# Fitting a minibinder to an acyl-CoA thioesterase

The target was an acyl-CoA thioesterase from Chloroflexota.

Target sequence: METNFPFALDITVRFAETDQMGVVHHASYIVWFEAGRVAWMGAAGLPYAQISNAGYNFAVVDVQCRYRAAIRFGDPVQVITRLVSLRSRQVEFAYEVVNSETGLLCAAGSTSHICVDNSGAMTRIPEWVAEGLTGNVKREA

Starting binder: MLDVLLKVFAQFDGPVEEVRVRMVLHGHNAYVAFRGRFFELEVSDSGIKMRELTEEEFEAYMNQ

Here is the predicted structure of the unmutated complex.
């Protein structure tokens, strides 16, 4: 059982993320994935700081991205994030980066994460985190 | 992770479209499709090793 709710985060493209032609660097899309995942977690009632303060972290172990169209400084951008898979020690998120004015899909990708403790050792995802990821905790009503 | 991504993307110069990348961060390996060619990159302290892949090899690494 996996939550599937999408969360759209508006991205303000920064000048430092672009080349001299105003085209966004490939690596910036991956930074936007992270921003989208953090926002998704917050919308799920699991702000990352709460998990970190409890002694758990999610370490990225796999990143994929397919780039389909360039993004330029000034473009209205959203990253849309979903939880794709939840296992005992691992989660996977998927992302779409879109031009929010035109609806053009500019990139799609995924990240996989393992749950680690403060020593860096892989550990089970705590039940309260897993319940939050699967939508058992209502968002603000 | 960002420093590895920047090193990988520095190997390729061209339009954003037609790029597919997978990075397996435990092994510091990246798999890139660029302009109809396919590559494996291994990132280490001594630099980057690059080898060309067949499409079949690339797709296998992308679907692990």
């Amino acid at each position: 059982m996996e939550t599937n709710f999408p969360f759209a985060l508006d991205i303000t493209v920064r000048f430092a993320e672009t080349d001299q032609m105003g085209v966004v660097h490939h690596a910036s899309y991956i930074v936007w994935f992270e921003a989208g995942r953090v926002a998704w977690m917050g919308a799920a009632g699991l702000p990352y700081a709460q998990i970190s303060n409890a002694g758990y972290n999610f370490a990225v172990v796999d990143v994929q991205c397919r780039y389909r169209a360039a993004i330029r400084f000034g473009d209205p951008v959203q990253v849309i994030t979903r939880l794709v898979s939840l296992r005992s020690r691992q989660v996977e998120f998927a992302y779409e980066v879109v031009n929010s004015e035109t609806g053009l899909l500019c990139a799609a990708g995924s990240t996989s994460h393992i749950c680690v403790d403060n020593s860096g050792a892989m550990t089970r995802i705590p039940e309260w985190v897993a319940e939050g990821l699967t939508g058992n905790v209502k968002r603000e009503a | 992770m960002l420093d590895v991504l920047l090193k990988v993307f520095a190997q390729f110069d061209g339009p954003v479209e037609e790029v597919r990348v997978r990075m397996v961060l435990h092994g510091h390996n990246a798999y890139v499709a660029f302009r109809g060619r396919f590559f494996e990159l291994e990132v280490s302290d001594s630099g980057i090793k690059m080898r060309e892949l067949t499409e079949e090899e690339f797709e296998a690494y992308m679907n692990q």

All structures and binding effects were computed predictions, not experimental measurements.

## The binder's first strand and the following loop

The first step changed binder glutamate 17, which lay against target Arg68, to lysine. The predicted effect was negative, so the starting design remained the reference, the best so far. No reliable pose emerged, but a positive charge beside an arginine may have been repelled.

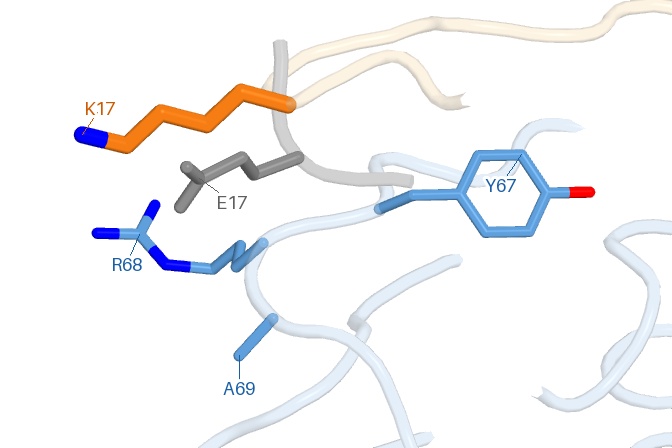
Glutamate 17 to lysine, with the old side chain gray, the new one orange, and target Tyr67, Arg68 and Ala69 blue. Here and below, any dashes link polar atoms that lie close in one sampled model; the description keeps to bonds found in a majority of the models.

Next, arginine 20 to valine was paired with leucine 25 to alanine. Arg20 had touched the like-charged target Arg66, while Leu25 had contacted target Val60 and Val61, with a backbone hydrogen bond to the latter. A predicted loss followed, and the binder's placement was uncertain. Lost hydrophobic packing perhaps outweighed any relief from repulsion.

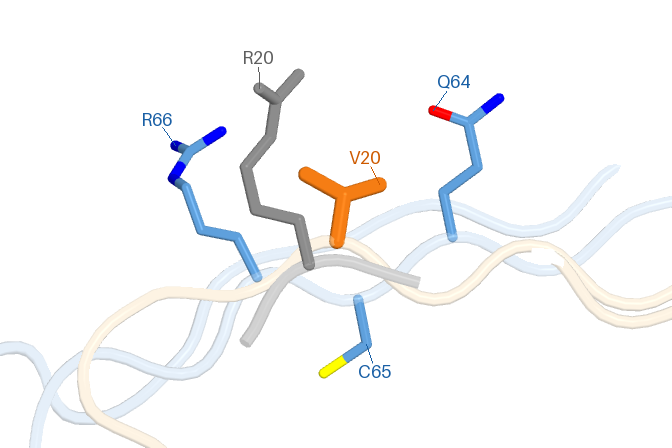
Arginine 20 to valine, beside target Gln64, Cys65 and Arg66.

Binder histidine 26, a loop residue that only grazed target Val61 and Ile114, was changed to tyrosine. This brought a predicted gain and became the reference. Tyr26 packed against both residues, probably because its larger ring better covered their hydrophobic surface. Binder Met1 also gained contact with target Ile30.

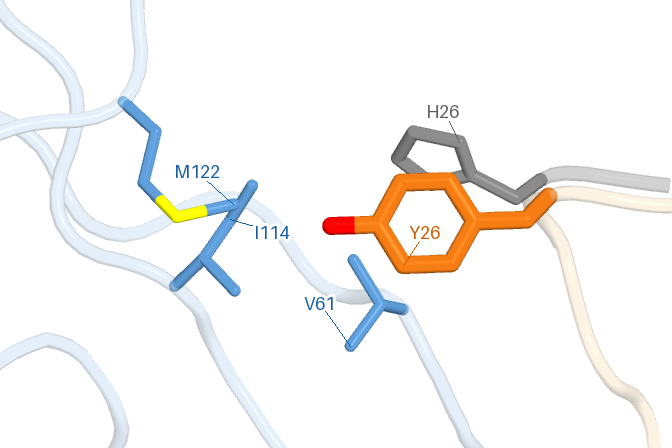
Binder histidine 26 to tyrosine, with target Val61, Ile114 and Met122.

Arginine 22 to lysine altered a strand residue that touched target Gln64 and formed a salt bridge with target Asp62. The predicted loss was large. The binder shifted, rearranging contacts elsewhere, and Lys22 merely brushed target Val61 and Asp62. Charge alone seemed insufficient without arginine's reach and broad hydrogen-bonding group.

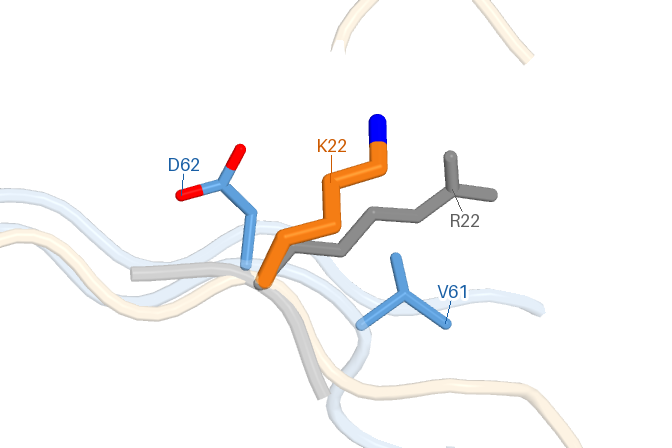
Arginine 22 to lysine near target Val61 and Asp62, with the old binder overlaid on the new pose.

## Around target Gln64 and Arg66

In the binder's second helix, methionine 62, in faint contact with target Gln64, was changed to asparagine. The predicted effect was strongly negative, leaving no dependable pose. So slight a contact did not explain this, although asparagine generally suits helices poorly.

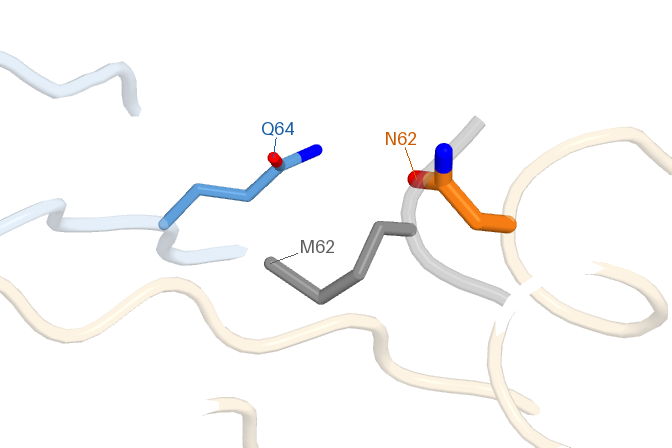
Methionine 62 to asparagine near target Gln64, overlaid on the reference pose.

Arginine 20 to tyrosine replaced the positive side chain beside target Arg66 with a neutral ring. A large predicted loss resulted, with no clear placement. Removing the like charge had again failed to help, suggesting that Arg20 had a value these contacts did not reveal.

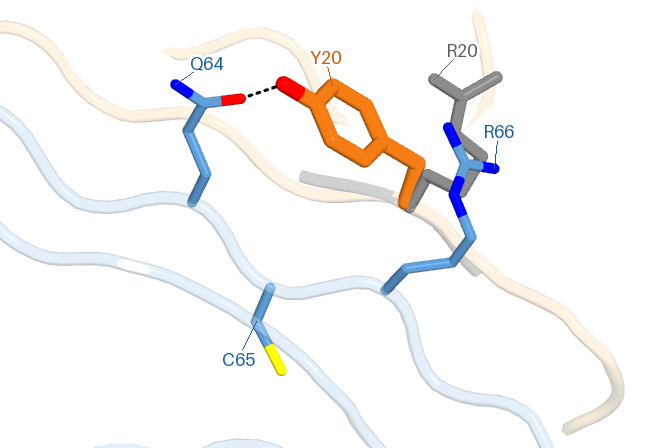
Arginine 20 to tyrosine, with target Gln64, Cys65 and Arg66.

The next step combined phenylalanine 9 to valine with methionine 62 to phenylalanine. Phe9, in the first helix, had rested on target His26, Ala27 and Tyr67, whereas Met62 had scarcely reached target Gln64. The predicted effect was positive, and both substitutions entered the reference. Val9 made no lasting target contact, but Phe62 lay against target Gln64 and Arg66, whose flat polar groups can stack on aromatic rings.

The binder also moved. Its Val19, Val21 and Met23 now made backbone hydrogen bonds with target Cys65, Val63 and Val61, respectively, two residues along from their starting partners. Binder Arg20 formed a salt bridge with target Asp62, and binder Leu5 and Leu6 reached target Ala27. The new alignment may have matched charges better, though neither substitution alone could be credited from this step.

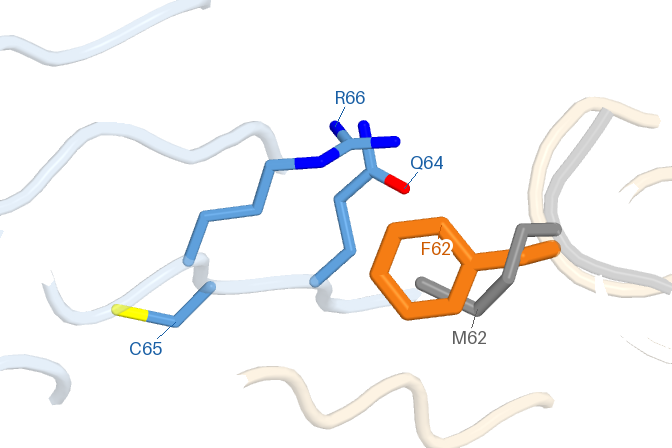
Methionine 62 to phenylalanine, beside target Gln64, Cys65 and Arg66.

## The binder's helices and the paired strands

Valine 9 to phenylalanine was then combined with aspartate 45 to lysine, in a loop. Neither old residue had touched the target consistently. The pair produced a large predicted loss and could not be placed reliably. The restored ring perhaps no longer fitted the shifted interface.

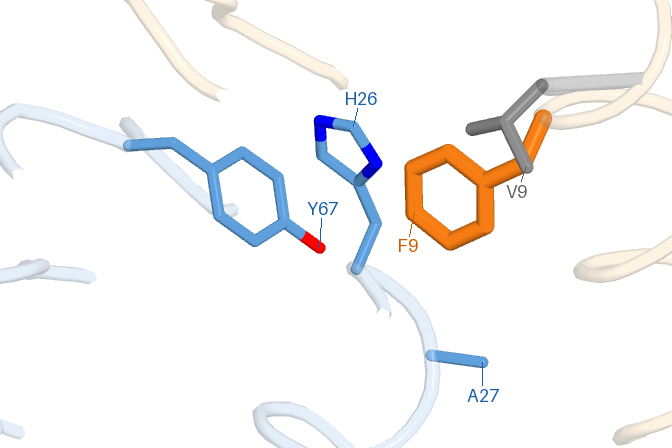
Valine 9 to phenylalanine, with target His26, Ala27 and Tyr67.

Proline 15 to leucine accompanied methionine 23 to isoleucine. Pro15 had skimmed target His26, and Met23 had both packed against target Val61 and bonded to its backbone. The predicted effect was sharply negative, and the pose was unresolved. Either a loosened loop or awkward branching at position 23 could have contributed.

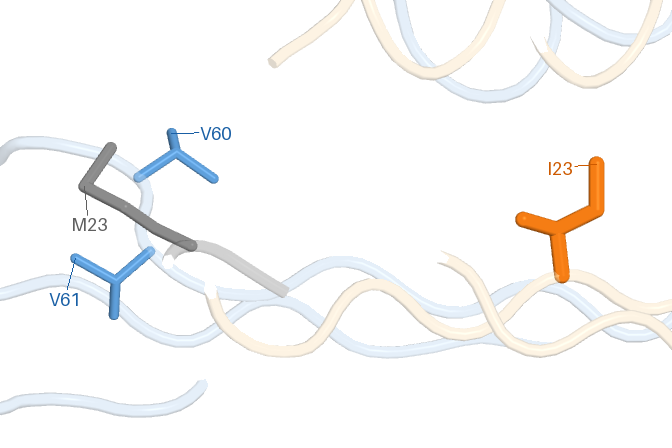
Methionine 23 to isoleucine near target Val60 and Val61, overlaid on the reference pose.

Another step changed leucine 5 to aspartate and arginine 22 to methionine. Leu5 had covered target Ala27 and Ile30, while Arg22 had met target Asp62. There was a large predicted loss, without a trustworthy pose. Both changes were plausibly costly, one bringing charge to a hydrophobic patch and the other removing a positive partner from an acid.

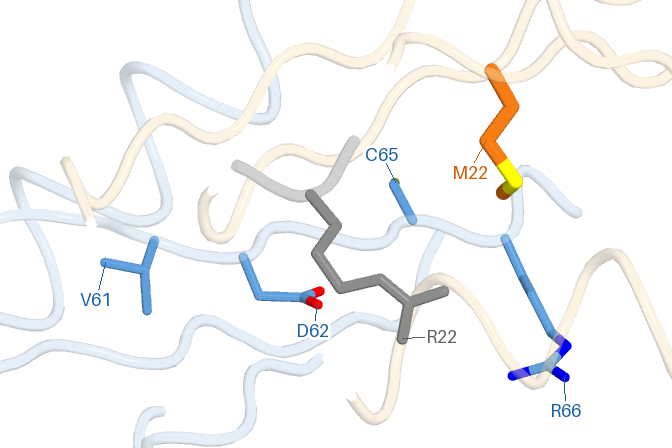
Arginine 22 to methionine on the reference pose, with target Val61, Asp62, Cys65 and Arg66.

Valine 21 to alanine came with phenylalanine 62 to methionine. Val21 had shared a backbone hydrogen bond with target Val63, and Phe62 had leaned on target Gln64 and Arg66. Together they had a strongly negative predicted effect, and placement was uncertain. Alanine favors strands less than valine does, but its share of the loss was unknown.

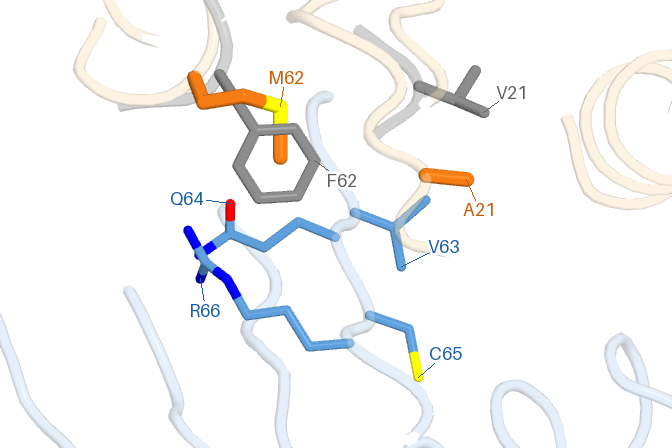
Valine 21 to alanine and phenylalanine 62 to methionine on the reference pose, with target Val63 through Arg66.

Phenylalanine 62 to methionine was then made alone, removing the ring from target Gln64 and Arg66. This sufficed for a large predicted loss and an unsettled pose. With valine at position 9, the interface apparently depended on packing that flexible methionine could not supply.

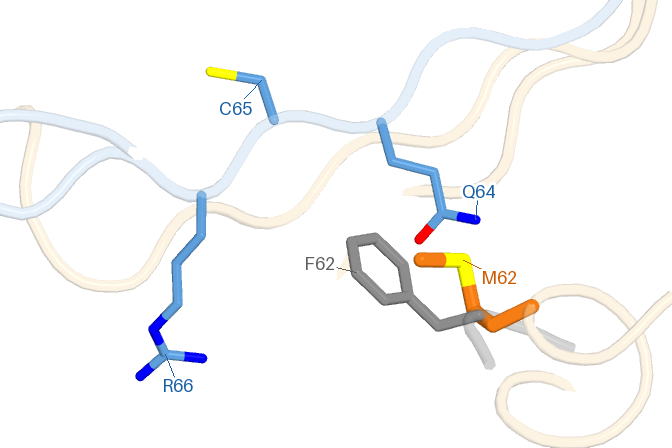
Phenylalanine 62 to methionine, beside target Gln64, Cys65 and Arg66.

Methionine 1 to valine was joined by valine 19 to tyrosine. Met1 had nestled against target Val60, Val61 and Val63, while Val19 had touched target Tyr67 and bonded to the Cys65 backbone. The predicted loss was large, and no convincing pose remained. Valine may have been too short for the first site, or tyrosine too bulky for the second.

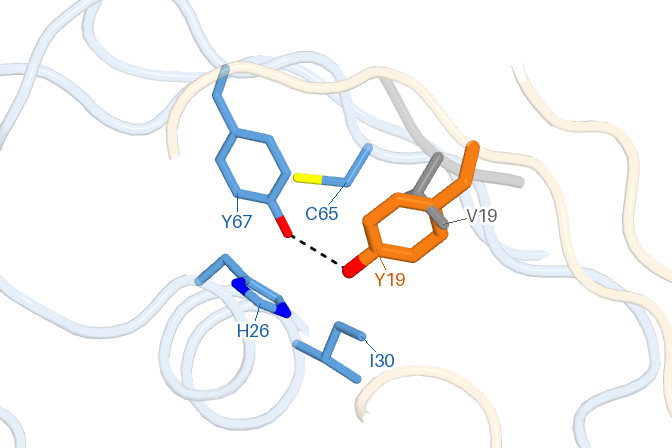
Valine 19 to tyrosine, with target His26, Ile30, Cys65 and Tyr67.

Glutamate 18 to leucine was tried with phenylalanine 62 to methionine. Both old residues had contacted target Arg66, Glu18 through a salt bridge, and Phe62 had also met target Gln64. The predicted effect was heavily negative, with no secure placement. Because the substitution at 62 was damaging alone, this revealed little about Glu18.

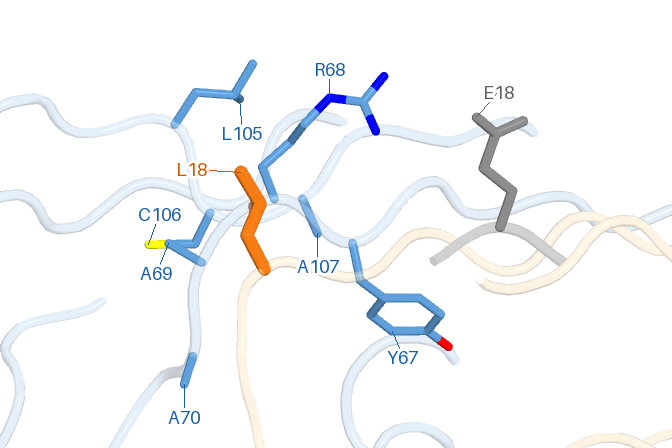
Glutamate 18 to leucine on the reference pose, with target Tyr67 through Ala70 and Leu105 through Ala107.

Arginine 20 to methionine replaced a residue that now touched target Gln64 and formed a salt bridge with target Asp62. A large predicted loss ensued, and the pose was doubtful. Like valine and tyrosine before it, methionine lacked the charge that probably helped secure this strand alignment.

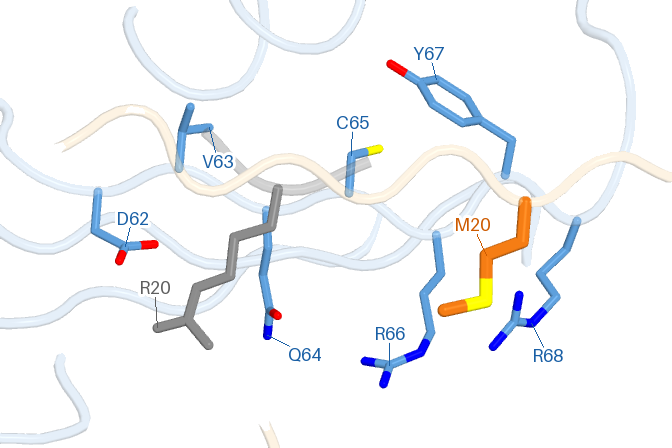
Arginine 20 to methionine on the reference pose, with target Asp62 through Arg68.

## Around target His26 and Ala27

Binder valine 16, a loop residue lying against target His26 and Tyr67, was changed to leucine. The predicted effect was strongly negative. No reliable pose was available to explain it, though the site may have lacked room for a longer side chain.

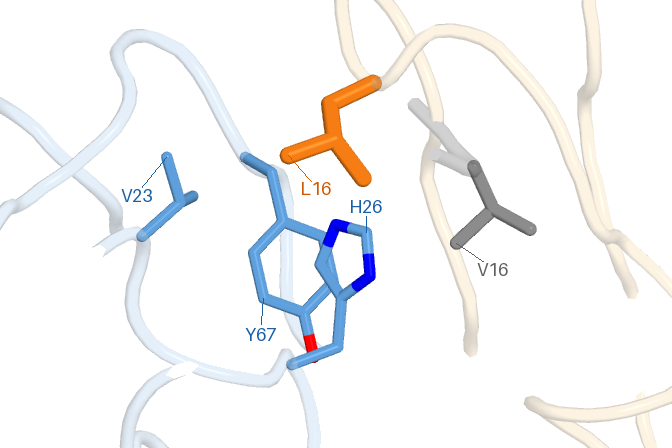
Valine 16 to leucine on the reference pose, with target Val23, His26 and Tyr67.

Leucine 6 to lysine was paired with aspartate 45 to lysine. Leu6 had touched target Ala27, while Asp45 had no persistent target partner. The result was a predicted gain, and both were kept. Lys6 still met Ala27, presumably through its hydrocarbon stem, and binder Leu2 gained contact with target Ile30. Lys45 made no steady contact. The first helix may have settled better, but the substitutions' contributions could not be separated.

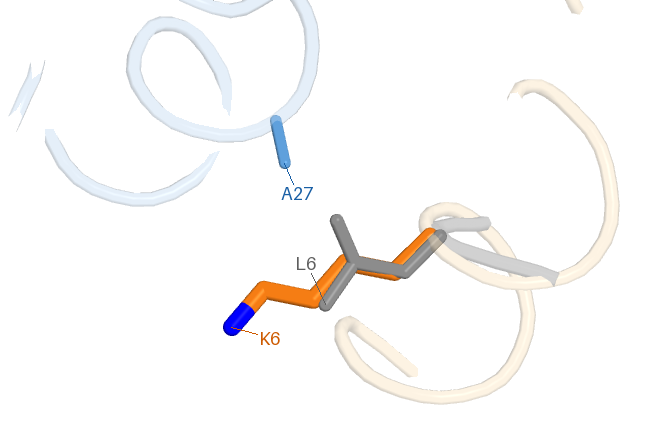
Leucine 6 to lysine, beside target Ala27.

## The whole interface

The best design carried Lys6, Val9, Tyr26, Lys45 and Phe62, with a confidently modelled interface and a large predicted gain over the start.

Final binder: MLDVLKKVVAQFDGPVEEVRVRMVLYGHNAYVAFRGRFFELEVSKSGIKMRELTEEEFEAYFNQ

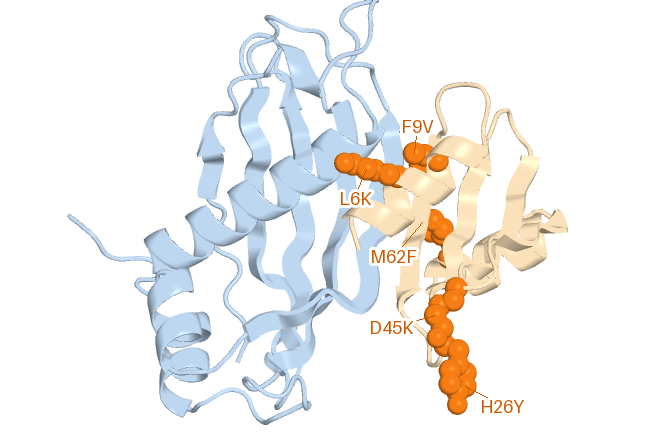
The final complex, with the target pale blue, the binder pale orange and substituted side chains as orange spheres.

The predictions favored a binder strand whose backbone at positions 17, 19, 21 and 23 paired with target Tyr67, Cys65, Val63 and Val61. Arginines at binder positions 20 and 22 complemented target Asp62, Glu18 faced target Arg66, and an aromatic ring at binder position 62 covered target Gln64 and Arg66.

Hydrophobic contacts flanked the strand: binder Met1 on the target's valines, Leu2 and Leu5 around target Ala27 and Ile30, and compact valines at 16 and 19 against target Tyr67. Tyrosine was favored at binder position 26, although its early packing was not among the final contacts.

The predictions argued against replacing either arginine, even with lysine at 22, and against reversing the charge at 17, enlarging Val16 or removing the Phe62 ring. Charge at position 5 and renewed bulk at 9 also looked unfavorable, though only on the evidence of paired substitutions.